Client: Which surface of the target, a DUF6762 family protein from Clostridiaceae, does this nanobody cover?

Target: MMEETTVILMERNKETGYLEKEINSYTLQENGNLVDGIYLVKENDTEIIHLKLTTDRDVEDSEFDAIYDNYNGEEFGEMITSIEEVDDTYNPTWEVVFPFIENRDIFQNKLQEVLNKHKEILDESEKITAEA

Starting nanobody: QVQLQESGGGLVQAGGSLRLSCAASGRTLSGLNMGWFRQAPGKEREFVAAVKGSGLIMYYADSVKGRFTISRDNAKNTVFLQMNSLKPEDTAVYYCAGQTQRPQPNYEESYDYWGKGTQVTVSS

The two are predicted to dock like this:
């Protein structure tokens, strides 16, 4: 059964951490269960997206570190500005950063592309982990 | 001890609307991801919709997208399912459920708390 995900994008106050202003909502057609969170931060003259991505299953303790080790974040290329592992999470979780795009349809497509790339990288990491 | 209680079910004609409510007692819903599942006679229970604790990320089964809306009101410790454009195939017992810290909103095995269910019947 295919699932649709609706995401409400909020602006996060960089200094307090509170989500304060609703920017837009977006619909993700596939892989939306991999989204752990999203928010926008204003930095200088730019609006920056922080997107948290996780696994589509509960990862066994024995696989946890290996999935991070085998996850090749460089495969995002120019789709993102940076990627970091998120500490103290129930399942492996990554935070990717990239510029906001004001056009709703373009940004929605960008979100879907980043999410699909994450799925590809995650699947390869899990495959390598299972073969080790 | 957490108890979930659904209400708002009933008989409605095709094309009609119903709003289901799920009230919690014994624990606040804040911090829990909440979902709705349904089970038609002779079928396995299936995912309908879920919302993360923040209220900002919602998931919908493809069969209900555009027709159903999940929402939550943490001040009232309640989750809602607004069902519009109802079809006979929506006939089922609807269950409210809650989970902690799980990435799988669509798998019933990841839900720790379950209501008793409320019947929805859609006549043609």
């Amino acid at each position: 059964m295919m699932e649709e995900t609706t995401v409400i994008l909020m602006e996060r106050n960089k200094e307090t951490g509170y989500l304060e202003k609703e920017i837009n909502s977006y619909t993700l057609q596939e892989n939306g269960n991999l989204v752990d969170g999203i928010y926008l931060v204003k930095e200088n003259d730019t609006e920056i997206i922080h997107l948290k991505l996780t696994t589509d299953r509960d990862v066994e303790d024995s696989e946890f570190d290996a999935i991070y080790d085998n996850y090749n974040g460089e495969e995002f290329g120019e789709m993102i500005t940076s990627i970091e592992e998120v500490d103290d999470t129930y399942n492996p979780t990554w935070e990717v950063v990239f510029p906001f795009i004001e056009n709703r349809d373009i940004f929605q497509n960008k979100l879907q592309e980043v999410l699909n790339k994450h799925k590809e990288i995650l699947d390869e990491s899990e495959k390598i982990t299972a073969e080790a | 001890q957490v108890q979930l209680q659904e209400s708002g079910g009933g008989l409605v004609q095709a094309g009609g609307s119903l709003r289901l409510s799920c009230a919690a007692s014994g624990r606040t819903l804040s911090g829990l991801n909440m979902g709705w599942f349904r089970q038609a006679p002779g079928k396995e229970r299936e995912f309908v919709a879920a919302v993360k604790g923040s209220g900002l990320i919602m998931y919908y089964a493809d069969s209900v997208k555009g027709r159903f809306t999940i929402s939550r009101d943490n001040a009232k410790n309640t989750v809602f399912l607004q069902m519009n454009s109802l079809k006979p195939e929506d006939t089922a017992v609807y269950y409210c459920a809650g989970q902690t810290q799980r990435p799988q909103p669509n798998y019933e095995e990841s839900y720790d708390y379950w209501g008793k269910g409320t019947q929805v019947t859609v006549s043609s």

Consultant: It covers the target's N-terminal strand, E3 to M10, the stretch from N33 to I38, and an acidic loop around D56 to D58. Numbering is sequential along each chain, not by an antibody scheme. All structures and outcomes here are computed predictions, not measurements.

Client: Take G55→P + Y59→W in CDR2. G55 grazes target I8, and Y59 rests on target T5 and N33. Would binding be unaffected?

Consultant: No, predicted binding falls far below the baseline, our best design so far. No reliable pose emerges. Proline may strain the loop, or tryptophan may be too bulky, but their effects can't be separated.

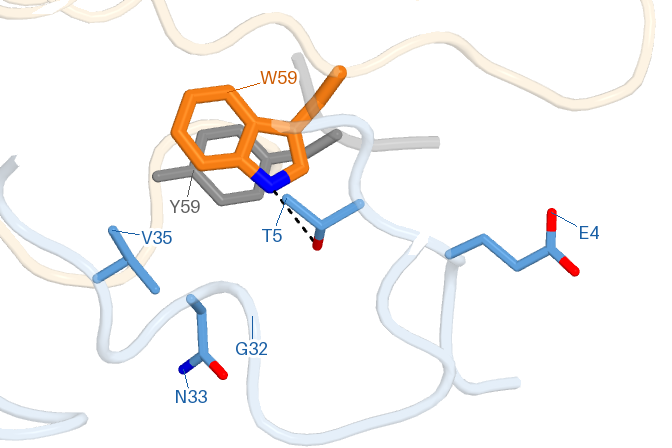
Y59→W is shown with the old side chain gray, the new one orange, and target T5, N33 and V35 blue. The close-ups each come from a single predicted structure, whose polar contacts are dashed; a bond that most other predictions lack is treated as absent in the text.

Client: Binder I57 in CDR2 lies against target V7 and V35. Does I57→T bring stronger binding?

Consultant: No, modelled binding weakens sharply, and the nanobody's placement becomes uncertain. Threonine is also branched but smaller and polar, so it probably covers those valines poorly.

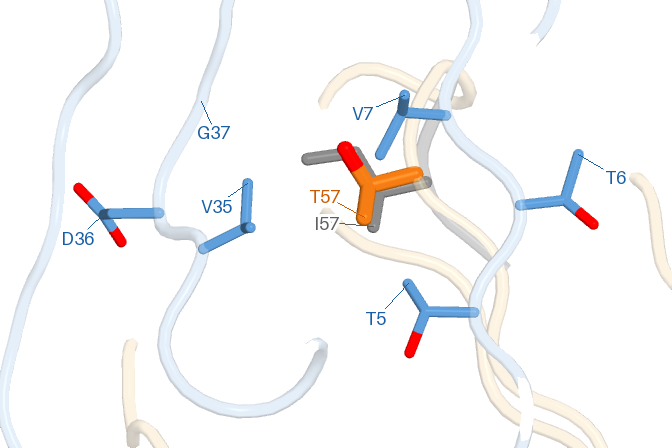
I57→T is shown beside target V7, V35 and G37.

Client: G55→Y + N106→Y replaces the glycine near target I8 and a CDR3 asparagine that hydrogen-bonds to target E3. Is binding better or worse?

Consultant: Worse, by prediction, with no trustworthy contacts to inspect. The design may miss glycine's flexibility, asparagine's hydrogen bond, or both.

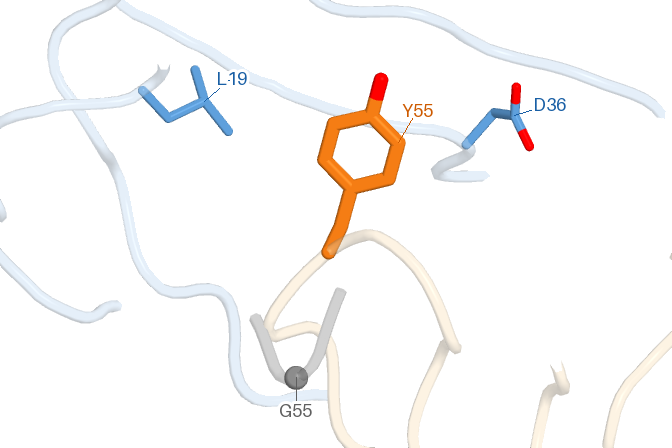
G55→Y is overlaid on the earlier pose, near target L19 and D36.

Client: Binder Q104 in CDR3 just brushes target D56. Pick the word for binding with Q104→D: stronger or weaker?

Consultant: Much weaker in the model, and the pose is unresolved. A plausible cause is repulsion between the new carboxylate and target D56 and D58.

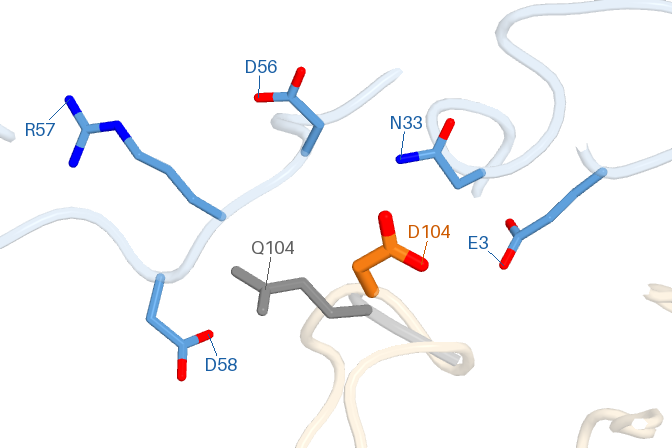
Q104→D is overlaid on the earlier pose, near target D56, R57 and D58.

Client: Since binder G55 hardly reaches target I8, is it true that G55→H leaves binding unaffected?

Consultant: No, expected binding drops steeply, without a dependable pose. Every replacement tried here accompanies a loss, so the loop may need glycine's small size or the unusual backbone angles it allows.

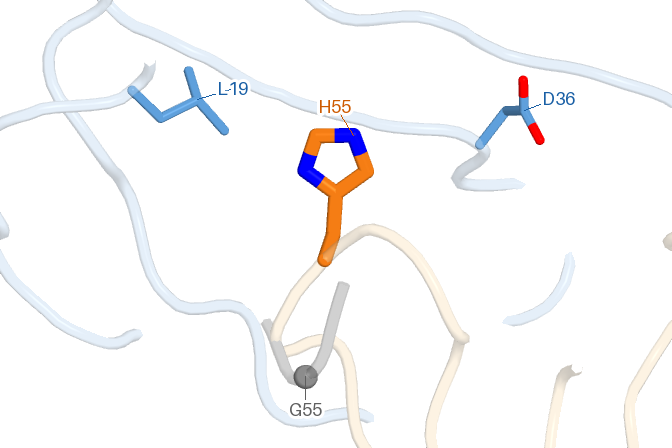
G55→H is overlaid on the earlier pose, beside target L19 and D36.

Client: Binder L56 in CDR2 pairs its backbone with target I8 and leans on I8 and M10, while binder N106 bonds to target E3. Does L56→W + N106→R strengthen binding?

Consultant: No, predicted binding weakens greatly, and no clear arrangement appears. Although arginine could complement a glutamate, either larger side chain might crowd the interface.

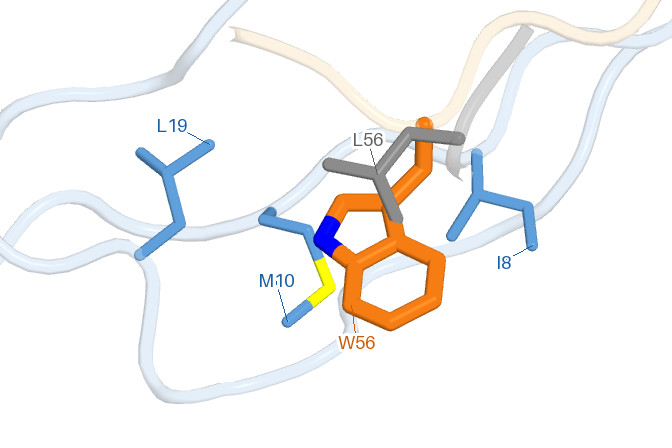
L56→W is shown with target I8, M10 and L19.

Client: L56→N + Y59→I changes that same leucine and the tyrosine on target T5 and N33. Does it bind better or worse than the baseline?

Consultant: Better, as computed, and both swaps carry forward. N56 keeps the backbone pairing and adds hydrogen bonds to the backbone of target I8 and I38. I59 sits against target E3 and T5. Elsewhere, binder K52 bonds to target V35's backbone, and binder I57 meets target G37. The extra bonds could help, as could isoleucine's preference for strands, but this design isolates neither.

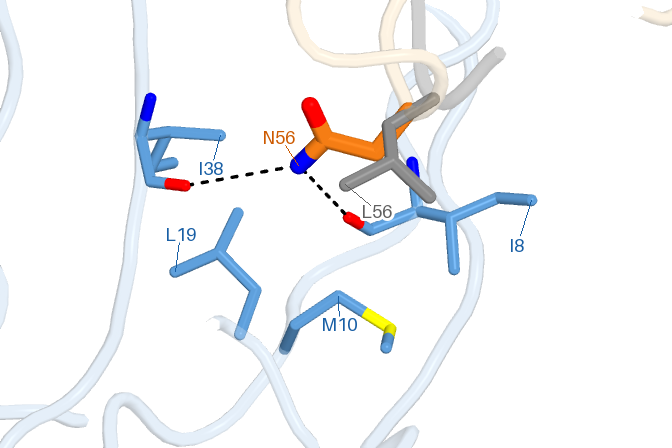
L56→N is shown among target I8, M10 and I38.

Client: With binder I57 now against target G37, is binding with I57→R stronger or weaker?

Consultant: Far weaker, the model predicts, with no settled pose. As with threonine, a polar group seems unsuited to this largely nonpolar spot, and burying a charge is costly.

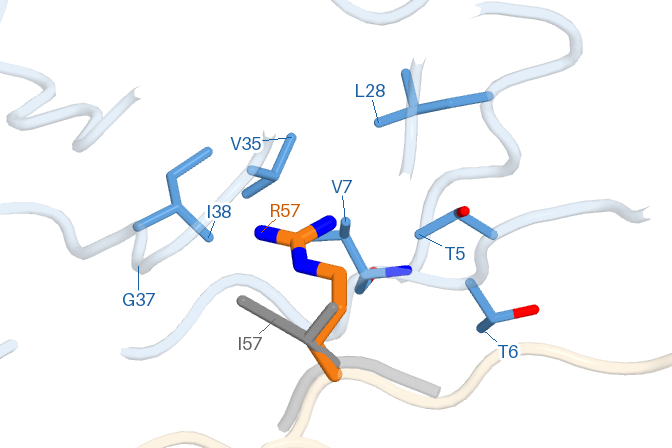
I57→R is overlaid on the earlier pose, near target V7, V35 and G37.

Client: In CDR3, P103 touches target D56 and R57, and Q104 now hydrogen-bonds to that D56's backbone. Would P103→R + Q104→T leave binding unchanged?

Consultant: No, predicted binding rises, making this the baseline. R103 forms a salt bridge with target D58 and lies against target Y90. T104 contacts target R57 and bonds to D58 through both backbone and side chain. Binder R102 moves its salt bridge from target D58 to D36, which binder K52 also pairs with. Binder I59 reaches target N33, while binder N56 loses its bond to target I38. Positive charge and hydrogen-bond donors likely suit this acidic loop, though neither swap can take sole credit.

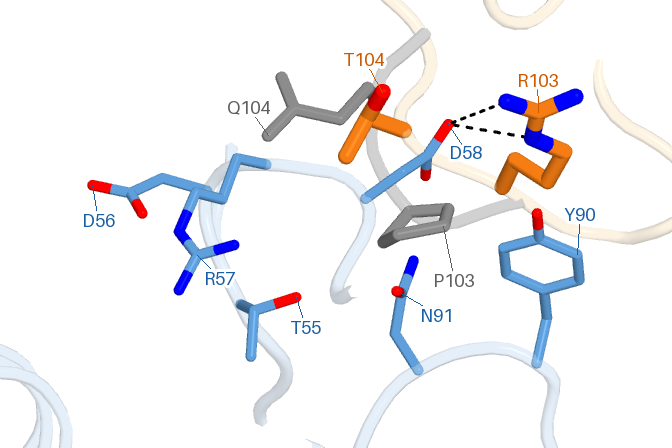
P103→R + Q104→T is shown near target R57, D58 and Y90, with the old binder overlaid on the new pose.

Client: Binder N56 bonds to target I8's backbone, and binder T104 engages target R57 and D58. Does N56→P + T104→W give stronger binding?

Consultant: No, computed binding is much weaker, and the contacts can't be read reliably. Proline lacks the backbone NH used in strand pairing and restricts the chain, while tryptophan removes threonine's hydroxyl and adds bulk. Either could be responsible.

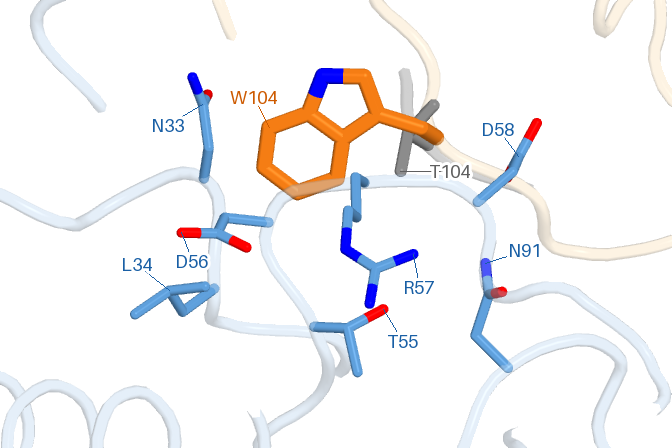
T104→W is shown beside target D56, R57 and D58.

Client: Binder M58 in CDR2 pairs backbones with target T6 and touches T6 and I8. Binder S110 in CDR3 hydrogen-bonds to target D58. Is M58→Y + S110→G better or worse?

Consultant: Far worse in predicted binding. Y58 keeps the backbone pairing and the I8 contact but no longer nestles against T6, and G110 only skims target D58. Losing methionine's flexible fit, serine's hydroxyl, or both may explain it.

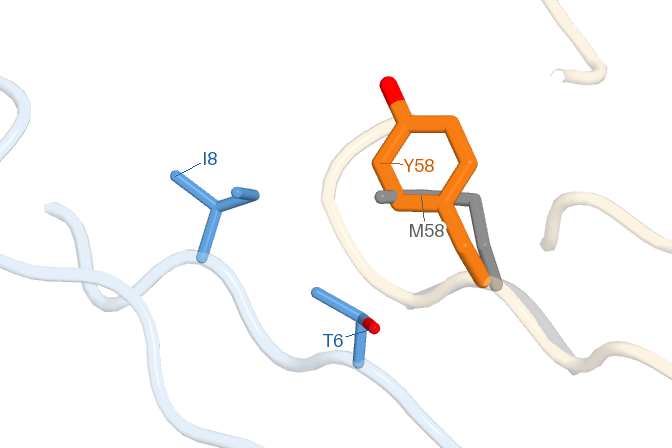
M58→Y is shown with target T6 and I8.

Client: I57→T + R103→M alters the isoleucine on target G37 and the arginine on target D58 and Y90. Stronger or weaker?

Consultant: Much weaker, by prediction, with no convincing placement. Methionine cannot form the salt bridge, but I57→T was already damaging alone, so this says little about position 103.

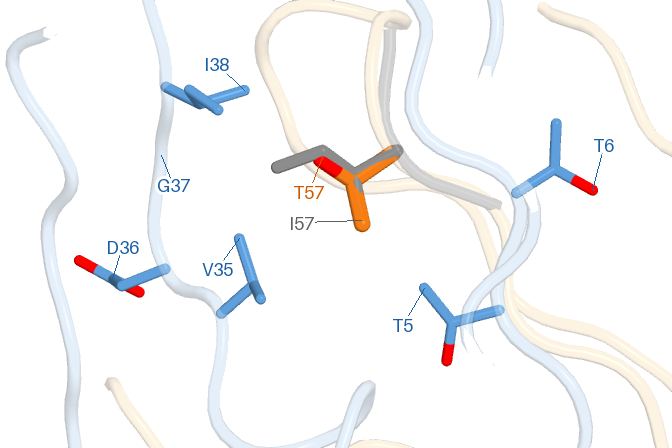
I57→T is overlaid on the earlier pose, near target V35, G37 and I38.

Client: S110→P replaces only the serine that bonds to target D58. Is it true that binding would be unaffected?

Consultant: No, modelled binding drops heavily. P110 makes no lasting target contact. Binder R102 loses its salt bridge to target D36, and binder T104 loses its contact with target R57 and its backbone bond to D58. Like glycine, proline removes the hydroxyl, which may help hold CDR3 in place, and it may also distort the loop.

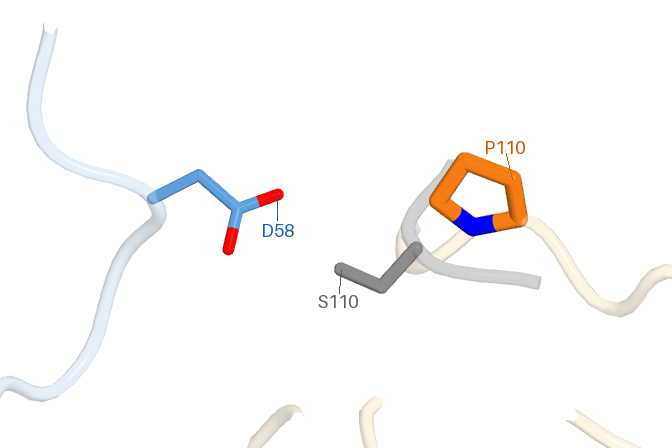
S110→P is shown with target D58.

Client: N56→L restores leucine where asparagine bonds to target I8's backbone. Does that bring stronger binding than the baseline's?

Consultant: No, predicted binding is about equal, so N56 stays. Leucine keeps the backbone pairing and trades the side-chain bond for contact with target M10. Binder K65 loses its salt bridge to target E4. The tie hints that Y59→I drove the gain when paired with L56→N, although CDR3 has changed since.

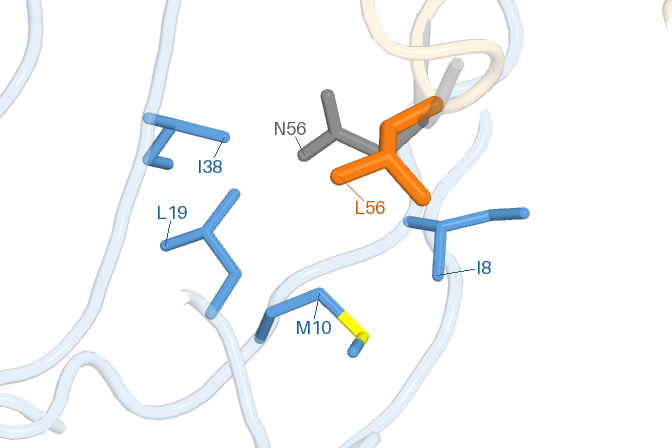
N56→L is shown among target I8, M10 and I38.

Client: Binder T100 in CDR3 has no persistent contact with the target. Tell me whether T100→E binds better or worse.

Consultant: Better, in the model, and the swap is kept. E100 has no persistent contact either, though binder N56 regains its bond to target I38's backbone and binder I57 again touches target V35. The effect may be indirect; the contacts don't explain how it arises.

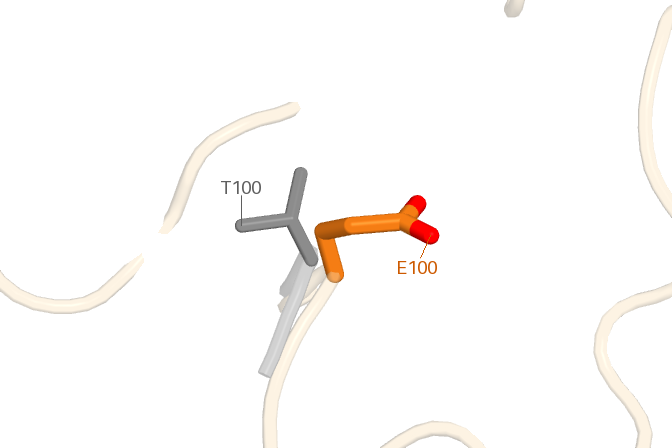
T100→E is shown with no target residue close enough to draw.

Client: Which design is best overall?

Consultant: The one carrying L56→N + Y59→I + T100→E + P103→R + Q104→T, which is predicted to bind far better than the start, with a confidently modelled interface.

Its sequence: QVQLQESGGGLVQAGGSLRLSCAASGRTLSGLNMGWFRQAPGKEREFVAAVKGSGNIMIYADSVKGRFTISRDNAKNTVFLQMNSLKPEDTAVYYCAGQEQRRTPNYEESYDYWGKGTQVTVSS

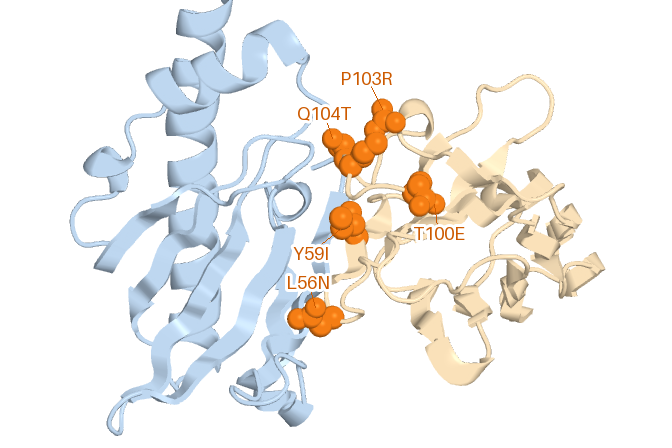
The whole final complex shows the target pale blue, the binder pale orange, and side chains changed from the start as orange spheres.

Client: What does this target want from a binder?

Consultant: The predictions favor two anchors. One is backbone pairing, from binder positions 56, 58, 60 and 62 to target I8, T6, E4 and M2. Around it, they favor glycine at binder position 55, asparagine or leucine at 56, isoleucine at 57 and probably 59, and, less certainly, methionine at 58. Binder K52 and N106 supply polar partners for target D36 and E3.

The other anchor is CDR3 around target D58, with positively charged arginine at 103 and small hydroxyl side chains at 104 and 110. Glutamate is favored at 100, away from direct contact.

The predictions argue against polar or charged residues at binder position 57, aspartate at 104, and replacing G55 or S110. Proline at 56 and large aromatics at 56, 58, 59, 104 or 106 also look risky, though that evidence comes only from paired swaps.